User: The target is a DUF7693 domain-containing protein from Pseudomonas: MSAKPLTAREAYQVLRDIALGIRTMRRLGEKSWIEMYSGMMTVETDGWVITFYNDCESLDYCDSCYCPDGRAYTFDSSQQFGTDPVELLSTWEHGQLEKLLADL

The starting antibody Fv, with heavy (HC) and light (LC) chains each numbered sequentially, is: VH: QVQLVQSGAEVKKPGASVKVSCKGSGYTFKYNKMHWVRQAPGQRLEWIGEIYPIVNFTYYNQKFKGRVTLTVDISASTAYMELSSLRSEDTAVYYCARADTNSDLGNAMDVWGQGTLVTVSS VL: DVVMTQSPLSLPVTPGEPASISCRSSQSISSKPALRKLNWYLQKPGQSPQLLIYGVSNRASGVPDRFSGSGSGTDFTLKISRVEAEDVGVYYCMQNFQLPHTFGQGTKVEIK

Backbone model:
Amino acid sequence: MSAKPLTAREAYQVLRDIALGIRTMRRLGEKSWIEMYSGMMTVETDGWVITFYNDCESLDYCDSCYCPDGRAYTFDSSQQFGTDPVELLSTWEHGQLEKLLADL
Amino acid sequence: QVQLVQSGAEVKKPGASVKVSCKGSGYTFKYNKMHWVRQAPGQRLEWIGEIYPIVNFTYYNQKFKGRVTLTVDISASTAYMELSSLRSEDTAVYYCARADTNSDLGNAMDVWGQGTLVTVSS
Amino acid sequence: DVVMTQSPLSLPVTPGEPASISCRSSQSISSKPALRKLNWYLQKPGQSPQLLIYGVSNRASGVPDRFSGSGSGTDFTLKISRVEAEDVGVYYCMQNFQLPHTFGQGTKVEIK
């Protein structure tokens, strides 16, 4: 286990970079966002491994984000206040990330 | 079909260590989490920890922290659980279980190994 | 740690009759559908556990439709509409929403 946790804000910055087109994703599983409809989708970008929850084709929350340096963010229900990287996205960033996930 | 095959039963003395293996087949080992769960005789299931092979990242149940180590050999599609400083209360069946990180299962443990009995006796 | 409490711990049943198993968590499980990570497992005699229900109410592949799950907050239920002889074993609820993941004590279902 990494001794240094990744913050939700650090994870958000990676999500923002994806939304801006600075980073590109590849899907690790066989089902597309639309085919899955609901469930976990894991992507890889520049050595980062990120799992999103798809709720009826809507991007709901970030379940985990693993940094190439060995740090990780994971969603913990006991710490729901203000800690989800997806909640840190602007409306535009959120919509753009959803579009990019749907196009994978 | 997805299968998890574990190493055979072990008998150990208190203070020793044990290393249980779990070989996965029929799925992409690297992309899926592996959990370890134990069951002492007549007791409930108890989660030990998880490892995510693609990033070699682990979470441990704090109850076992300092005594348990989870590792993987991706080229062999094999996960390992090593438990040290064994006590008689560590006598249990140890299971590996896969969680699909790319499905609607929500990381539920959908495929289990056959279990490995570890007996700790003086 | 989230404590999962099952009742009853022992459930003798007659084949063809319904059965119901309760599971209560010591902390509320999120009402957000994506975060309702409450699962049910069956361990038949001499076997490894098998997944029956995930996400409170979704049947795992190959699980007969006589099994159903429901609940919210701290209270969850597994129902078997008509118990069959092959349904004997120990049923566990499990939460995997919060670390460490935890199981209930188990409910032993047996034919009387």

Expert: All structures and binding outcomes here come from computation, not measurement.

User: What does Q to S at LC position 98 do?

Expert: The modelled interface holds level. Neither side chain at this CDR-L3 site keeps hold of the target. LC A34 gains a backbone hydrogen bond to target Y61, but the starting design remains the incumbent.

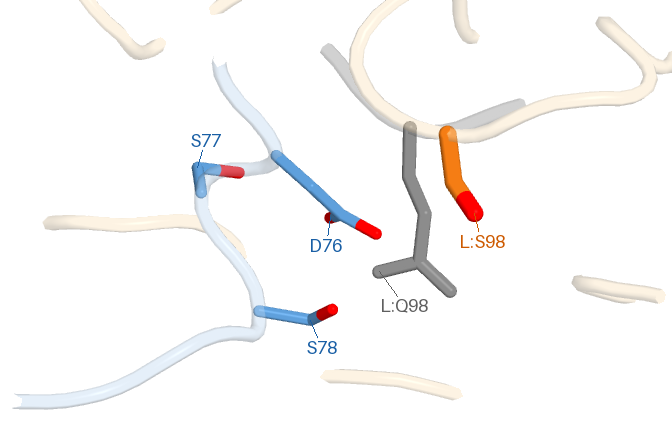
LC Q (gray) to S (orange) at position 98, with target D76, S77 and S78 (blue). Dashes in these pictures mark polar contacts in a single prediction; a bond that most other predictions lack is treated as absent in the text.

User: And S to G at HC position 103?

Expert: Predicted binding is about the same, so S stays. This CDR-H3 residue hydrogen-bonds to target M40 backbone to backbone, which glycine also does.

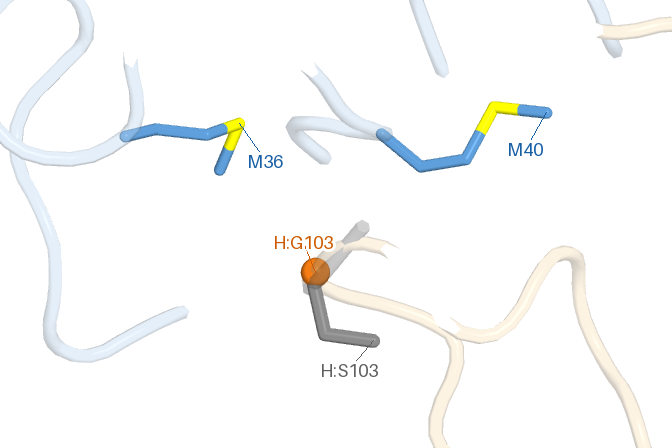
HC S to G at position 103, with target M36 and M40.

User: What about A to I at LC position 34?

Expert: It is a comparable predicted binder and is not kept. The larger CDR-L1 side chain rests against target Y53 and Y61, as alanine does.

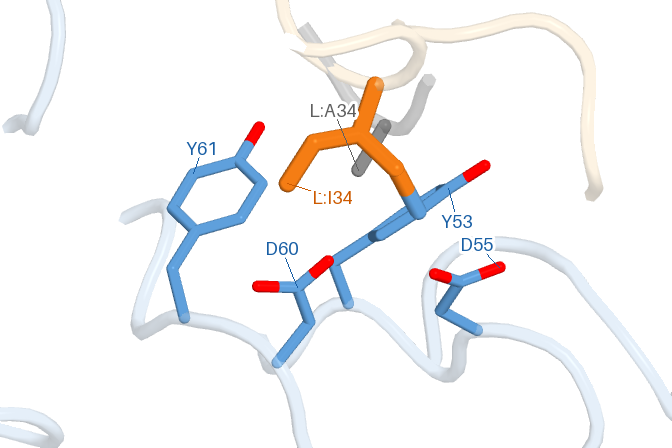
LC A to I at position 34, with target Y53 and Y61.

User: How does F to I at HC position 57 fare?

Expert: The modelled interface is no better or worse. In CDR-H2, phenylalanine lies against target Y66 and A72; isoleucine keeps Y66 and trades A72 for A3 and G70.

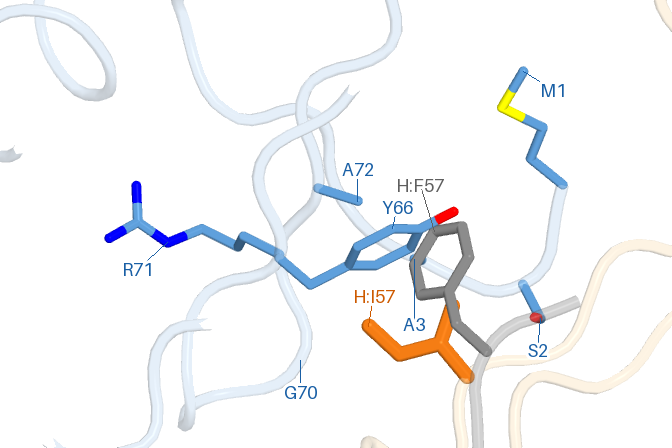
HC F to I at position 57, with target A3, Y66, G70 and A72.

User: And F to V at HC position 57?

Expert: Predicted binding again holds steady, so F stays. Valine meets target Y66 and G70, while neighboring HC residues pick up target M1 and A3. An aromatic ring seems optional here.

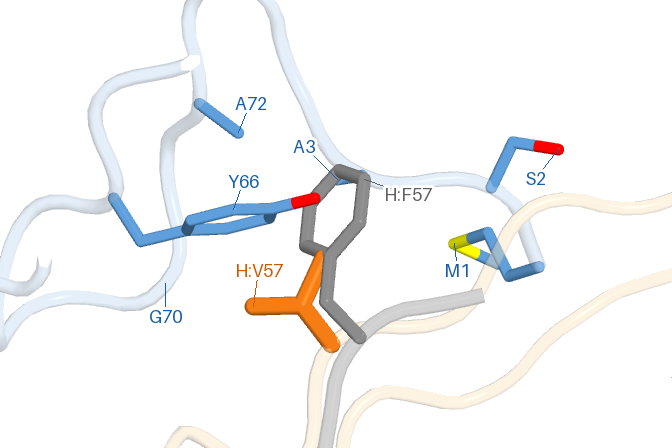
HC F to V at position 57, with target M1, A3, Y66 and G70.

User: What happens with T to P at HC position 101?

Expert: The modelled interface improves, making this the incumbent. The backbone hydrogen bond to target T42 persists, HC N107 gains packing against target M40, and LC Q98 bonds to target S78. Proline restricts the backbone and may steady CDR-H3.

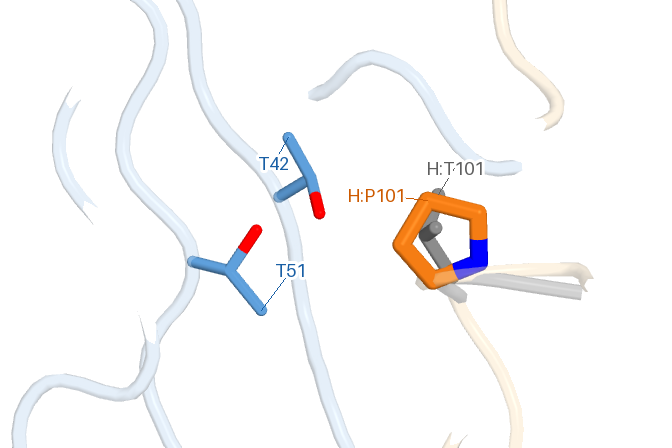
HC T to P at position 101, with target T42 and T51.

User: What about N to V at HC position 102?

Expert: It is a far poorer predicted binder. Asparagine touches target G29 and hydrogen-bonds to the T42 backbone; valine only packs against T42. The pose shifts, and HC P101 and Y59 lose their hydrogen bonds to the target, suggesting that the amide anchors CDR-H3.

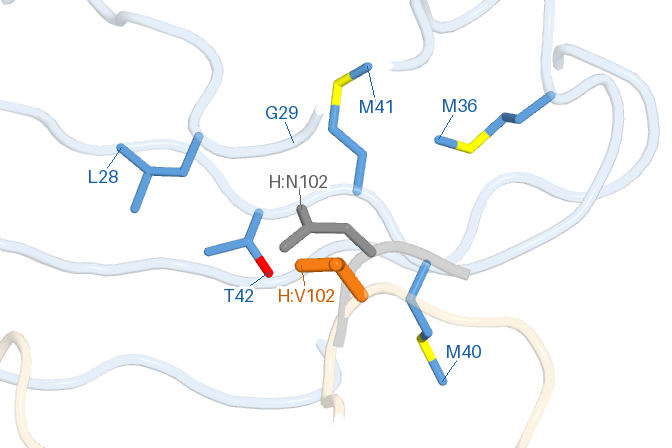
HC N to V at position 102, with target G29 and T42.

User: And Y to N at HC position 52?

Expert: The modelled interface deteriorates sharply. This CDR-H2 tyrosine covers target V49 and Y66, whereas small, polar asparagine only grazes Y66, probably leaving that patch poorly filled. HC N107 also loses target M40 and D63.

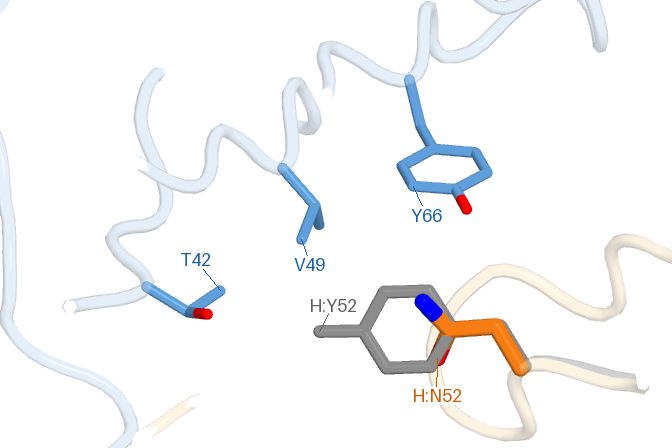
HC Y to N at position 52, with target V49 and Y66.

User: How about Y to K at HC position 52?

Expert: Predicted binding is far poorer than the incumbent's. No reliable pose emerges, so lysine's contacts are unknown. A flexible, charged side chain may be ill suited to replacing a ring against target V49 and Y66.

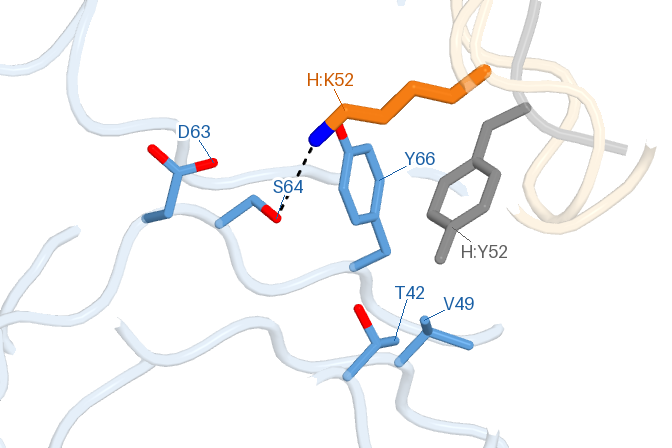
HC Y to K at position 52, with target V49, D63 and Y66.

User: What does P to K at LC position 33 do?

Expert: It gives a better predicted binder, which becomes the incumbent. Proline has no lasting contact, but lysine reaches from CDR-L1 along target Y61 and F75 and forms salt bridges with D84 and E87. Its hydrocarbon stem and positive tip plausibly suit this aromatic, acidic surface. LC R36 also engages target Y53, D55 and D60, although LC A34 leaves target Y53 and Y61.

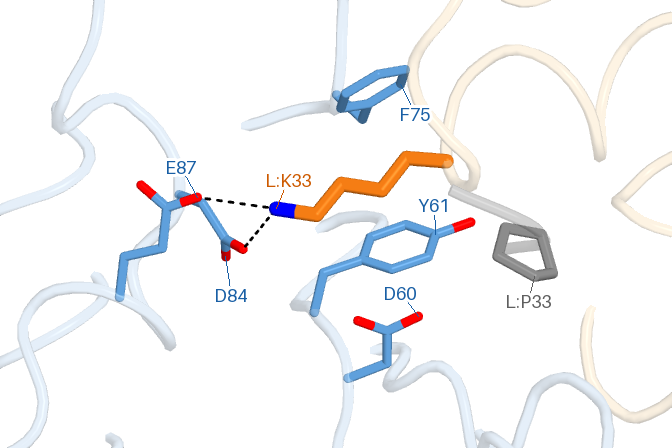
LC P to K at position 33, the old binder overlaid on the new pose, with target Y61, F75, D84 and E87.

User: And the trial of N to F at HC position 107?

Expert: The modelled interface comes out even, so N stays. In CDR-H3, phenylalanine keeps target M40 and replaces a hydrogen bond to D63 with packing. New HC hydrogen bonds to target Y66 and T74 may offset the loss of LC R36's salt bridges.

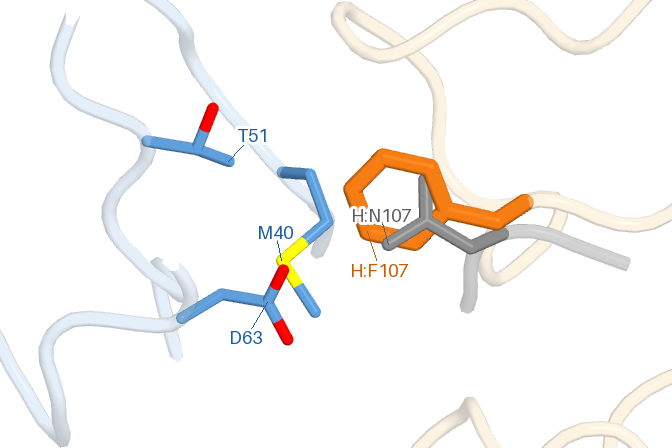
HC N to F at position 107, with target M40 and D63.

User: What about Y to V at HC position 52?

Expert: The modelled interface deteriorates. Valine retains target Y66 but loses V49. Together with asparagine and lysine, this suggests that the site needs a broad, uncharged side chain spanning both.

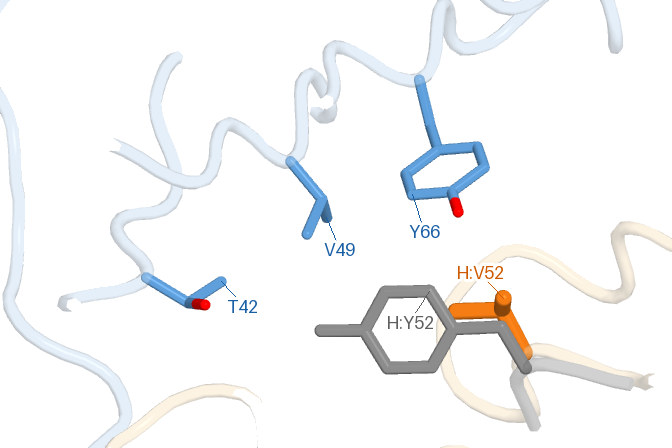
HC Y to V at position 52, with target V49 and Y66.

User: How does R to M at LC position 36 fare?

Expert: It is a similar predicted binder, and R stays. Methionine in this CDR-L1 position still lies against target Y53, but gives up the hydrogen bond to it and the salt bridges with D55 and D60. The charge appears dispensable, though HC Y59 regaining a bond to target T74 may compensate.

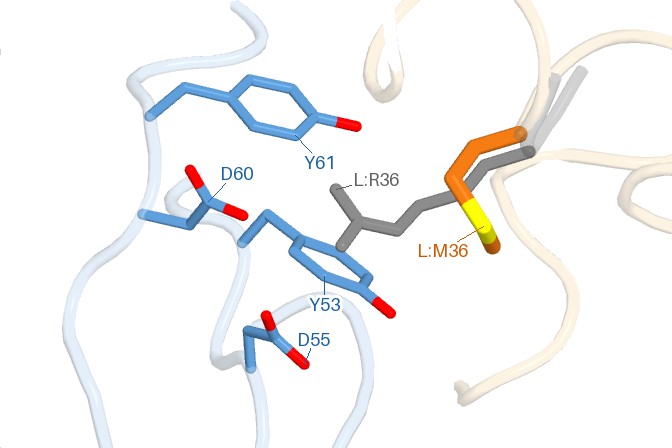
LC R to M at position 36, with target Y53, D55 and D60.

User: And A to E at LC position 34?

Expert: The modelled interface improves, and the mutation joins the incumbent. Alanine by now only brushes target F75; glutamate packs against F75 and Q79 and hydrogen-bonds to Q79. Length with a polar tip may explain this, though the earlier isoleucine sits in a different background. HC Y59 also bonds to target T74 and S77, while CDR-L3 loses hydrogen bonds to S77.

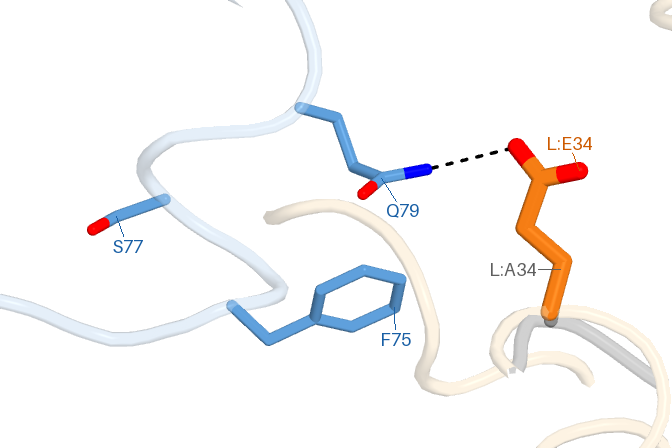
LC A to E at position 34, with target F75, S77 and Q79.

User: What happens with D to P at HC position 104?

Expert: Predicted binding hardly moves, so D stays. Both CDR-H3 residues merely skim target S38 and G39, and proline also grazes M36.

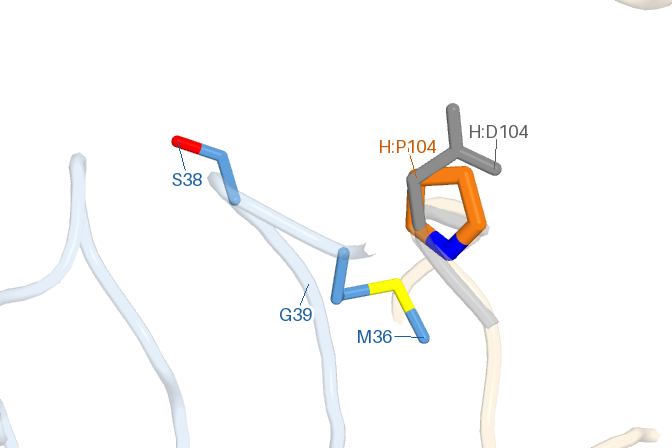
HC D to P at position 104, with target M36, S38 and G39.

User: What about R to K at LC position 36?

Expert: It is a poorer predicted binder. Arginine packs against target Y53 and pairs with D55 and D60; lysine holds no stable contact despite its charge. HC Y59 also loses its bonds to target T74 and S77. Since methionine is tolerated in the previous incumbent, packing may matter more than charge here.

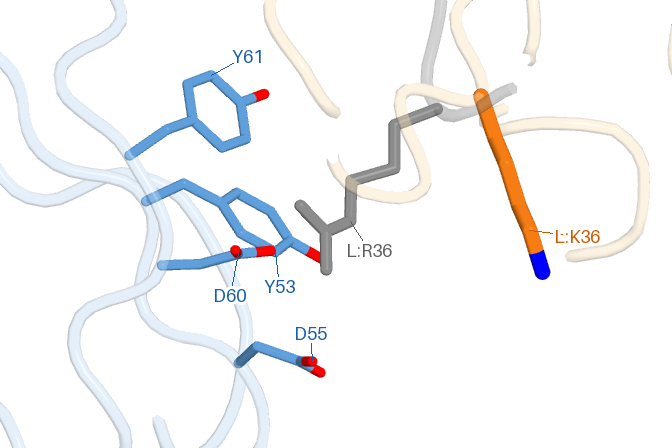
LC R to K at position 36, with target Y53, D55 and D60.

User: Which design is best overall?

Expert: The incumbent carrying T to P at HC position 101, P to K at LC position 33 and A to E at LC position 34. It is a far better predicted binder than the start, with a confidently modelled interface: VH: QVQLVQSGAEVKKPGASVKVSCKGSGYTFKYNKMHWVRQAPGQRLEWIGEIYPIVNFTYYNQKFKGRVTLTVDISASTAYMELSSLRSEDTAVYYCARADPNSDLGNAMDVWGQGTLVTVSS VL: DVVMTQSPLSLPVTPGEPASISCRSSQSISSKKELRKLNWYLQKPGQSPQLLIYGVSNRASGVPDRFSGSGSGTDFTLKISRVEAEDVGVYYCMQNFQLPHTFGQGTKVEIK

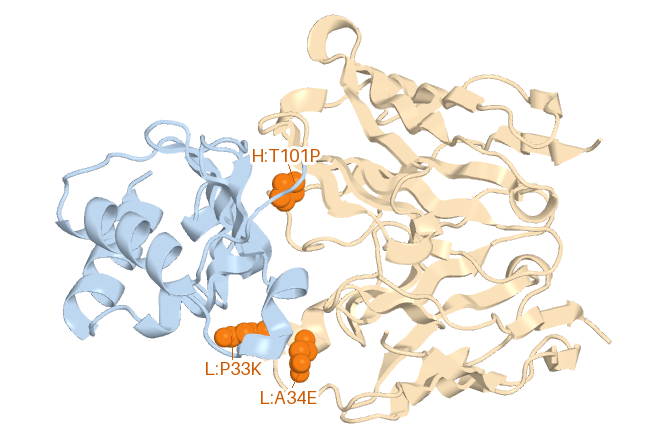
The final complex, with the target pale blue, the binder pale orange and the mutated side chains as orange spheres.

User: What does this target want from a binder?

Expert: On the HC, the predictions favor the broad ring of Y52 over target V49 and Y66, and rigid P101 beside the amide of N102, both hydrogen-bonding to target T42. On the LC, they favor long side chains: positive K33 across target Y61 and F75 toward D84 and E87, polar E34 reaching target Q79, and R36 or methionine against target Y53.

HC positions 57, 103, 104 and 107 and LC position 98 tolerate the mutations tried, without gain. The predictions argue against small or charged replacements at HC 52, losing the side-chain hydrogen bond at HC 102, and treating lysine as interchangeable with arginine at LC 36.